# Tuning a nanobody against an NTF2 family protein

The starting design is a nanobody that rests its CDR1 and CDR2 loops on a largely helical patch of its target, a nuclear transport factor 2 (NTF2) family protein from Sphingomonadales. All structures and effects on binding here are computed predictions, not measurements.

Target sequence, possibly a single domain: MSEATEVLADLYGAFAAGDGERLGALLGNTHWVEASGGPYGGTYRGFGEVAANVFGPIGNDVGDFSAKPDSIAPVGDDAALALGFYRGTTANGPIEIRFAHLAHVADGAIVRFEQFTDTHQWQQATAS

Starting nanobody: EVQLVESGGGLVQAGGSLRLSCVASGITKLSYTMAWYRQPPGNERDWVATIIWKFTTYADSVKGRFTVSRDNAKNTLYLQMNSLEPEDTATYYCWDDVRGIWGQGTLVTVSS

The predicted pose of the binder on its target:
């Protein structure tokens, strides 16, 4: 596996474990793009902003939330693409929403992360 | 009105443990970002720990000794403080980062 695929896999492991210290190391200088048509859409810099604007709100809105890749493949020399599903339960019922995550890696950290997902399903799931 | 009320403070010997609670009232759900701060006598209020959903971060001075947690069913934020040192003596405050409100504070005194 490439360094980029290993670093991206490490992100999912740290996220699942709730390991804030490891997430902080991985995302400390990241440029994180959450899909703009979704409920958490925006561009966020560093772990603090990502946690406050993406992870926290998702945890609030989605019970038993998981983001699990079914594949991670290298993209060129310094990036990786993960494909998977978001799962959990919202006030509007269970979700199973496809994602693609493109991560660029430098020096063992994620310097850019971009989410591609079905923003319509996300908007329906989080509608009040 | 939303209020945060801390409890569990008191006098404890060095090396001891205390568990602080912060109960939120006037809301149905704790904010996803909550924190603990402390103000030592005669000093500024210092950050101690933050919890965002399930993710926790800690000031270097308390890492490994303090654990922040939450119980959303009880609208309660906790701070478990182990291996207490005299330097941990302070008034501890709960902070709701989303709503921008402070609790009343609870005094912790660690004797040598």
């Amino acid at each position: 596996m490439s360094e980029a695929t290993e670093v991206l896999a490490d992100l999912y492991g740290a996220f699942a474990a709730g390991d804030g210290e490891r997430l902080g190391a991985l995302l400390g200088n990241t440029h994180w793009v959450e899909a703009s048509g979704g409920p958490y859409g925006g561009t966020y810099r560093g772990f603090g902003e990502v946690a406050a604007n993406v992870f926290g709100p998702i945890g609030n809105d989605v019970g038993d939330f998981s983001a699990k890749p079914d594949s991670i493949a290298p993209v060129g020399d310094d990036a990786a693409l993960a494909l998977g599903f978001y799962r959990g339960t919202t006030a509007n019922g269970p979700i199973e929403i496809r994602f693609a995550h493109l991560a660029h890696v430098a020096d063992g950290a994620i310097v850019r992360f971009e989410q591609f997902t079905d923003t319509h399903q996300w908007q329906q799931a989080t509608a009040s | 009105e939303v209020q945060l009320v801390e409890s569990g403070g008191g006098l404890v010997q060095a090396g001891g443990s205390l568990r602080l609670s912060c109960v939120a009232s006037g809301i149905t759900k704790l904010s996803y970002t909550m924190a603990w701060y402390r103000q030592p006598p005669g000093n500024e209020r210092d950050w101690v720990a933050t919890i965002i959903w399930k993710f926790t971060t800690y000031a270097d001075s308390v890492k490994g000794r303090f654990t922040v947690s939450r119980d959303n069913a009880k609208n309660t934020l906790y701070l478990q403080m182990n291996s207490l040192e005299p330097e941990d003596t302070a008034t501890y405050y709960c902070w709701d980062d989303v709503r921008g409100i402070w609790g009343q504070g609870t005094l912790v005194t660690v004797s040598s």

Numbering runs sequentially along each chain, not by an antibody scheme. In CDR1, Lys29 hydrogen-bonds to target Asn60, and Tyr32 lies against target Gly56, Pro57 and Asn60. In CDR2, Ile52 meets target Ala51, and Lys54 hydrogen-bonds to the backbone of target Phe15 and Ala16. The nanobody's Trp53 and Phe55 share a hydrophobic patch around the target's Phe15 and Phe55.

Each variant is compared with the working design, the best so far. Substituted residues always belong to the nanobody.

## 1. Positions 29 and 53

Asparagine in place of both Lys29 and Trp53 is strongly disfavored by the calculation. No reliable pose emerges. Asparagine is probably too short to reach target Asn60 as lysine does, and too small and polar to cover target Phe15, Phe55, Gly59 and Phe65 like tryptophan.

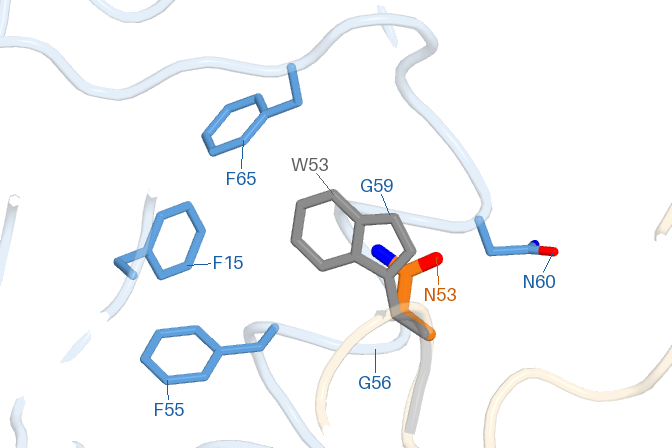
Asn53, laid onto the earlier pose, near target Phe15, Phe55 and Phe65, with the old side chain gray, the new orange and the target blue. Dashes in these pictures mark polar contacts in a single prediction; the text follows the consensus of the predictions, so the two can differ.

## 2. Positions 32 and 55

With glutamine in place of Tyr32 and leucine in place of Phe55, predicted affinity is lower. The nanobody's placement becomes uncertain. Both substitutions remove rings, and leucine, though hydrophobic, may cover less of target Phe15, Gly18, Leu23 and Phe55.

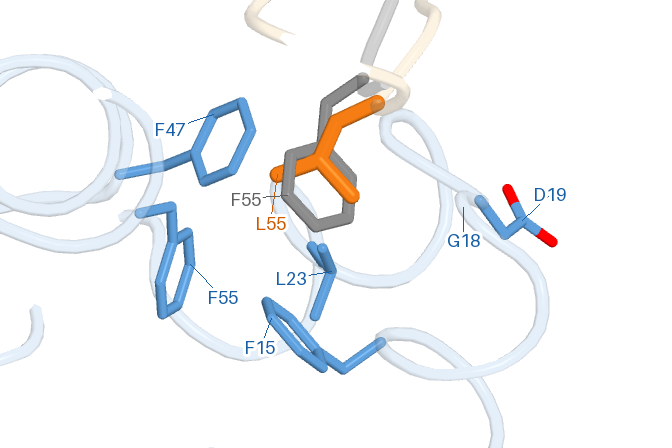
Leucine in place of Phe55, near target Phe15, Leu23 and Phe55.

## 3. Positions 32, 52 and 53

Lysine replaces Tyr32, valine replaces Ile52 and tyrosine replaces Trp53, and the modelled interface deteriorates sharply. No convincing pose remains. Two hydrophobic side chains shrink and a charge replaces the ring on target Pro57; any of these could be responsible.

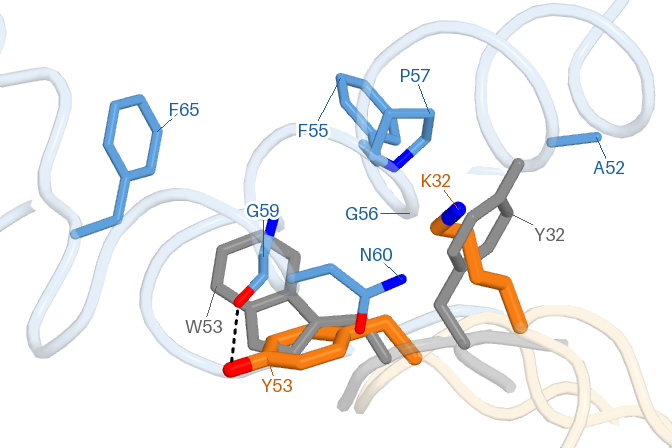
Tyr53 and Lys32, with target Phe55, Pro57 and Asn60.

## 4. Positions 32, 54 and 55

A variant with asparagine in place of Tyr32, glutamate in place of Lys54 and leucine in place of Phe55 is far less likely to bind, by the model. Its position is unresolved. Besides the loss of two rings, glutamate cannot donate side-chain hydrogen bonds to the target backbone as lysine can.

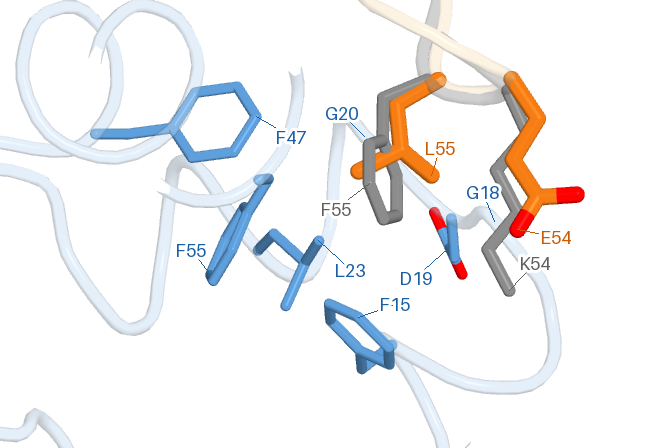
Leu55 and Glu54, laid onto the earlier pose, near target Phe15, Gly18 and Leu23.

## 5. Position 57

Phenylalanine in place of Thr57, in CDR2, is favored by the calculation. Threonine only grazes target Phe47, whereas the ring settles against both Phe47 and Ala51, probably burying more nonpolar surface. This becomes the working design.

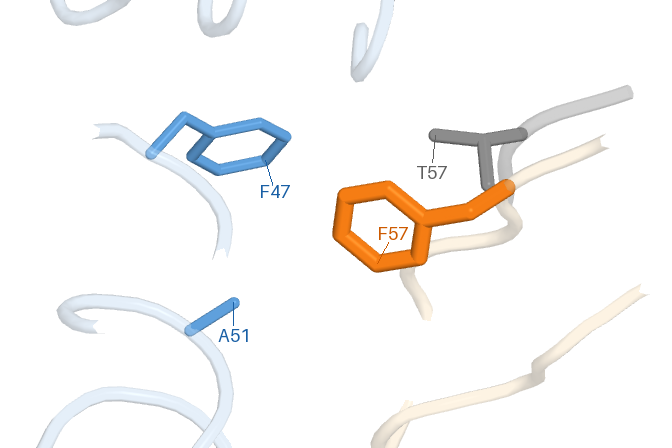
Phenylalanine in place of Thr57, beside target Phe47 and Ala51.

## 6. Positions 29, 33 and 97

The modelled interface improves with arginine in place of Lys29, asparagine in place of Thr33 and glutamate in place of Asp97. Arg29 merely brushes target Asn60, losing a hydrogen bond; Asn33 just reaches target Ala52; and position 97, in CDR3, stays clear of the target. Meanwhile, the nanobody's Phe57 gains target Gly48 and its Trp53 loses target Phe65. These shifts do not clearly explain the gain, but all three substitutions carry forward.

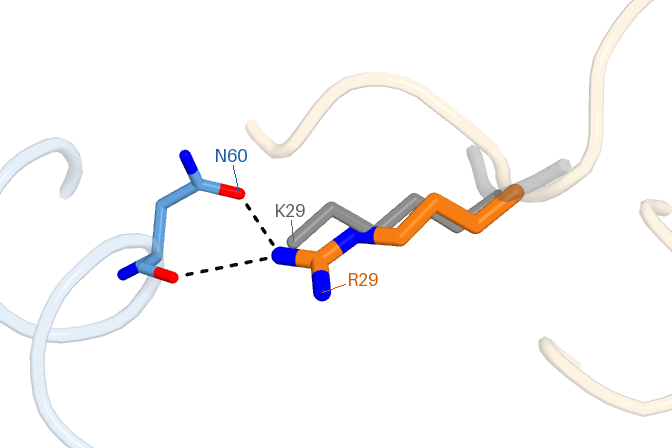
Arginine in place of Lys29, near target Asn60.

## 7. Positions 28 and 34

Glutamate in place of Thr28 and leucine in place of Met34 lower predicted affinity considerably. Neither CDR1 position steadily touches the target before or after. The nanobody's Phe57 does lose target Gly48, suggesting an indirect effect.

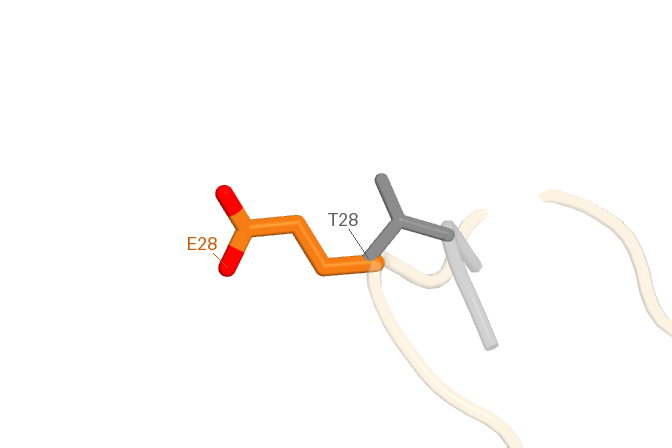
Glutamate in place of Thr28, with no target residue close enough to draw.

## 8. Position 34

Leucine in place of Met34, on its own, is disfavored by the calculation. Neither side chain contacts the target consistently. Position 34 usually faces a nanobody's core, so branched leucine may support the loops less well than flexible methionine.

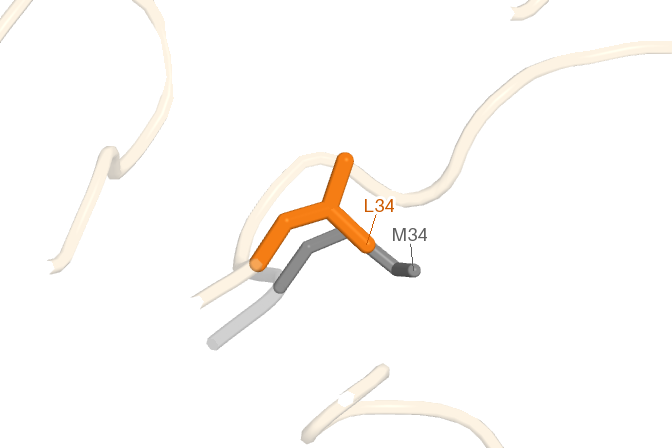
Leucine in place of Met34, with no target residue close enough to draw.

## 9. Positions 32 and 52

With arginine in place of Tyr32 and valine in place of Ile52, the model finds binding much less likely. It settles on no pose. Arginine may suit the uncharged surface around target Pro57 poorly, while valine offers less bulk against target Ala51 and Ala52, both of which Ile52 now meets.

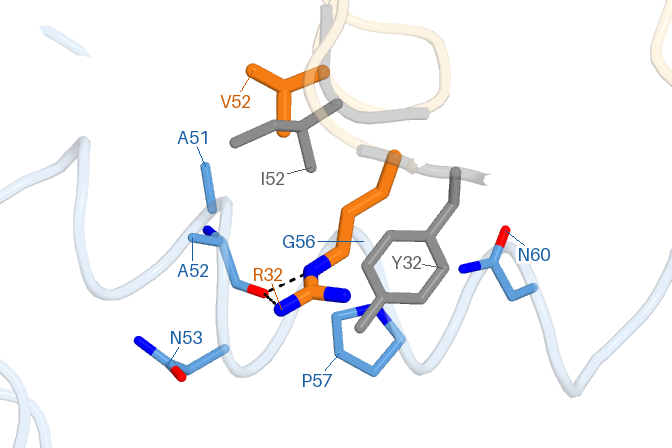
Arg32 and Val52, near target Ala51, Ala52 and Pro57.

## 10. Positions 28 and 98

Glutamate in place of Thr28 and isoleucine in place of Val98 raise predicted affinity. Neither position, in CDR1 or CDR3, has a lasting target contact before or after, so the gain is unexplained. Glu28, also present in variant 7, is evidently acceptable in this pairing. Both substitutions join the working design.

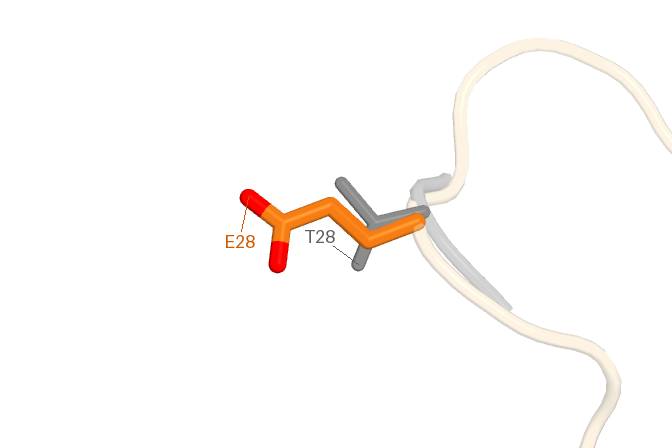
Glutamate in place of Thr28, with no target residue close enough to draw.

## 11. Positions 29 and 57

Restoring lysine in place of Arg29 and threonine in place of Phe57 makes the modelled interface deteriorate. In the current working design, Arg29 hydrogen-bonds to target Asn60, including its backbone, whereas lysine hardly reaches it. Threonine trades the ring's packing against target Phe47, Gly48 and Ala51 for a glancing contact with Phe47.

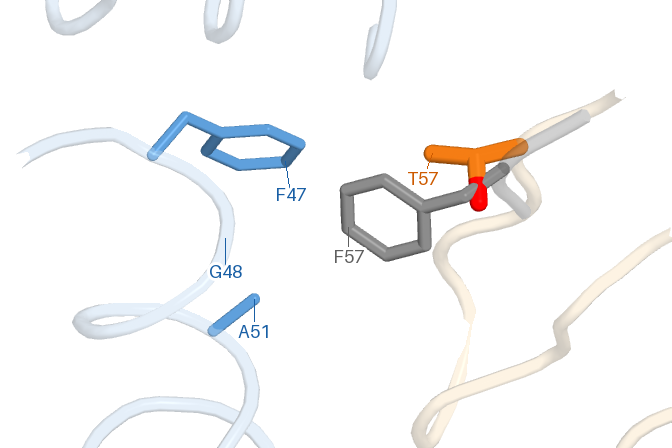
Threonine in place of Phe57, near target Phe47, Gly48 and Ala51.

## 12. Positions 29, 52 and 55

The calculation heavily disfavors glycine in place of Arg29, aspartate in place of Ile52 and leucine in place of Phe55. No dependable pose is found. Glycine has no side chain to offer target Asn60, aspartate would put a charge against the target's alanines, and leucine removes a ring that now also reaches target Phe47.

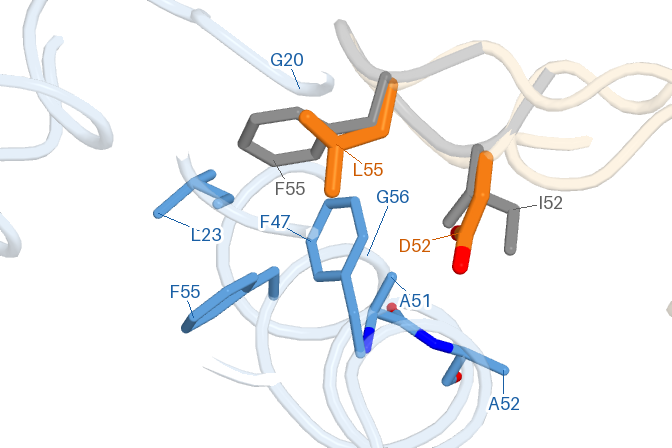
Leu55 and Asp52, laid onto the earlier pose, near target Leu23, Phe47 and Ala51.

## 13. Positions 29 and 53

With glutamine in place of Arg29 and tyrosine in place of Trp53, predicted affinity is much lower. Glutamine only skims target Asn60, without the hydrogen bonds. Tyrosine keeps target Gly59 but loses target Phe15 and Phe55, suggesting that a single ring cannot span this patch. A hydrogen bond gained between the nanobody's Lys54 and the backbone of target Ala16 does not compensate.

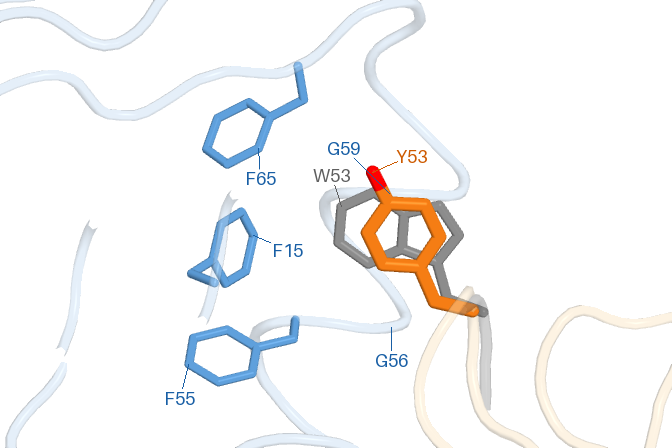
Tyrosine in place of Trp53, near target Phe15, Phe55 and Gly59.

## 14. Positions 29, 32 and 52

Glutamine replaces Arg29, glutamate replaces Tyr32 and tyrosine replaces Ile52, leaving a variant far less likely to bind, by the model. Its placement is unreliable. CDR1 loses the side chains that hold target Asn60 and Pro57, and tyrosine may be too bulky beside target Ala51 and Ala52.

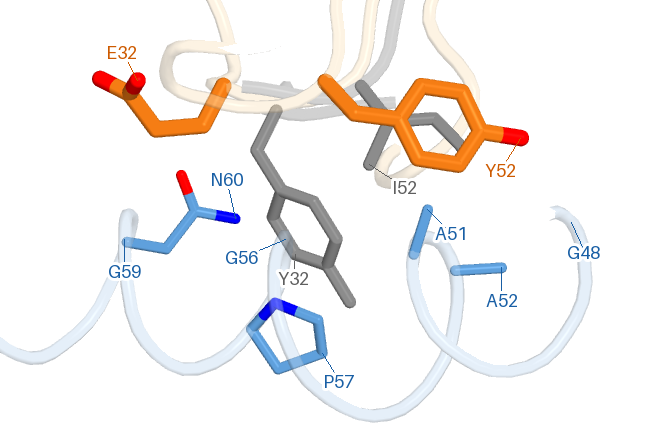
Tyr52 and Glu32, near target Ala51, Ala52 and Pro57.

## 15. Positions 52 and 57

Leucine in place of both Ile52 and Phe57 causes the modelled interface to deteriorate markedly. Leu52 keeps target Ala51 but swaps Ala52 for Gly56, and Leu57 retains only target Phe47. The nanobody's Phe55 also loses target Phe47, although Trp53 regains target Phe65. Both replacements are hydrophobic, so shape appears to matter.

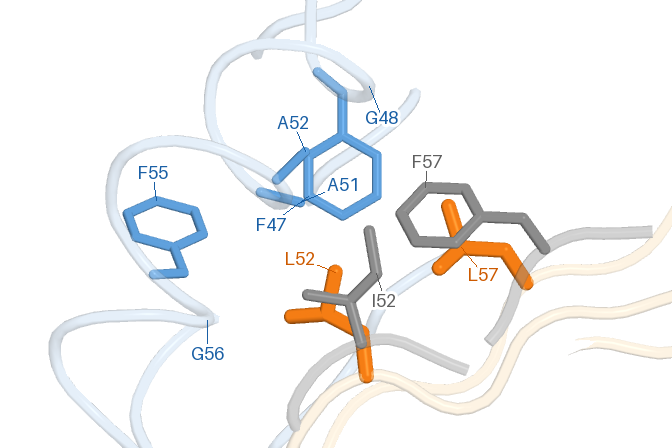
Leu52 and Leu57, near target Phe47, Ala51 and Gly56.

## 16. Positions 52 and 55

Predicted affinity drops steeply with serine in place of Ile52 and methionine in place of Phe55. The model cannot place this variant with confidence. Small, polar serine probably leaves the target's alanines uncovered, and methionine lacks a flat face for the target's phenylalanines.

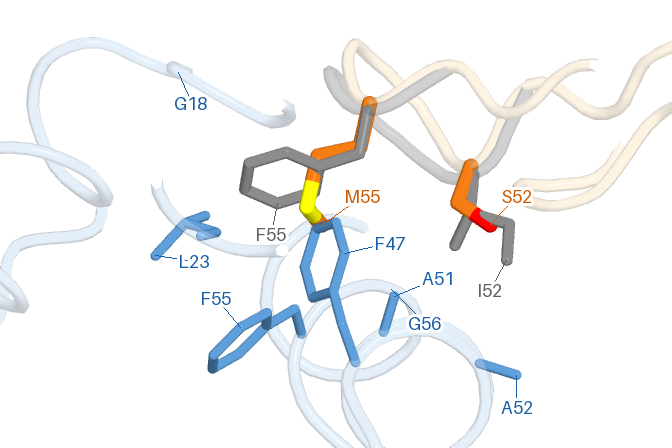
Met55 and Ser52, laid onto the earlier pose, near target Leu23, Phe47 and Ala51.

## 17. Position 57

Threonine in place of Phe57, alone, is disfavored by the calculation. It still rests on target Phe47 but gives up Gly48 and Ala51, and the nanobody's Trp53 regaining target Phe65 does not offset this. As the reverse of variant 5, it confirms the model's preference for the ring.

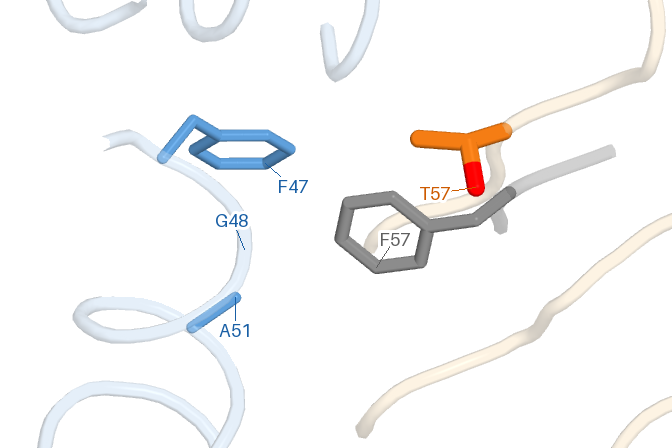
Threonine in place of Phe57, beside target Phe47, Gly48 and Ala51.

## 18. Positions 34 and 54

With leucine in place of Met34 and proline in place of Lys54, binding becomes much less likely, by the model. No trustworthy pose results. Proline cannot donate lysine's hydrogen bond to the backbone of target Phe15 and may distort CDR2, but Leu34 is already unfavorable alone.

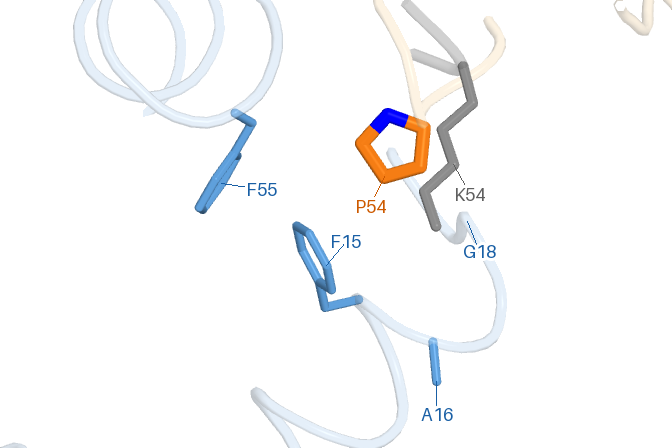
Proline in place of Lys54, near target Phe15, Ala16 and Gly18.

## What the predictions favor

The best design is variant 10, carrying Glu28, Arg29, Asn33, Phe57, Glu97 and Ile98. Its interface is modelled confidently, and its predicted affinity is far higher than at the start.

Final nanobody: EVQLVESGGGLVQAGGSLRLSCVASGIERLSYNMAWYRQPPGNERDWVATIIWKFTFYADSVKGRFTVSRDNAKNTLYLQMNSLEPEDTATYYCWDEIRGIWGQGTLVTVSS

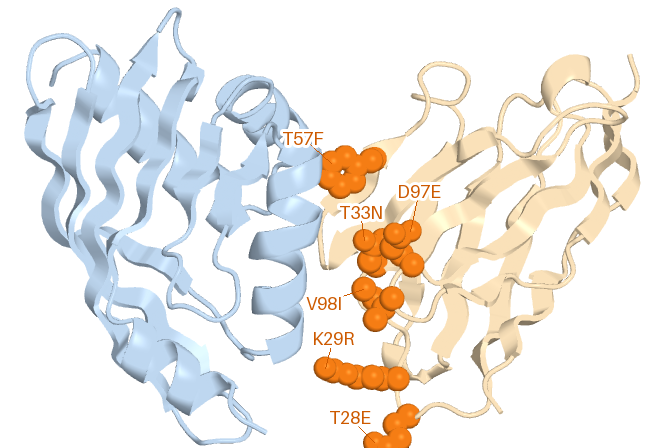
The final complex, with the target pale blue, the nanobody pale orange and side chains that differ from the start as orange spheres.

The predictions favor large aromatics in CDR2: Trp53 over target Phe15, Phe55 and Gly59; the nanobody's Phe55 in the neighboring patch around target Leu23; and Phe57 on target Phe47, Gly48 and Ala51. Ile52 fits against target Ala51 and Ala52, while Tyr32 covers target Gly56 and Pro57. Long hydrogen-bond donors complete the interface, with Arg29 at target Asn60 and Lys54 at the backbone of target Phe15.

They argue against shrinking the rings, putting polar or charged side chains on the nonpolar patches, shortening the donors, and placing leucine at position 34. Only the preferences for Phe57 and Met34 are tested singly; the rest are inferred from combined substitutions.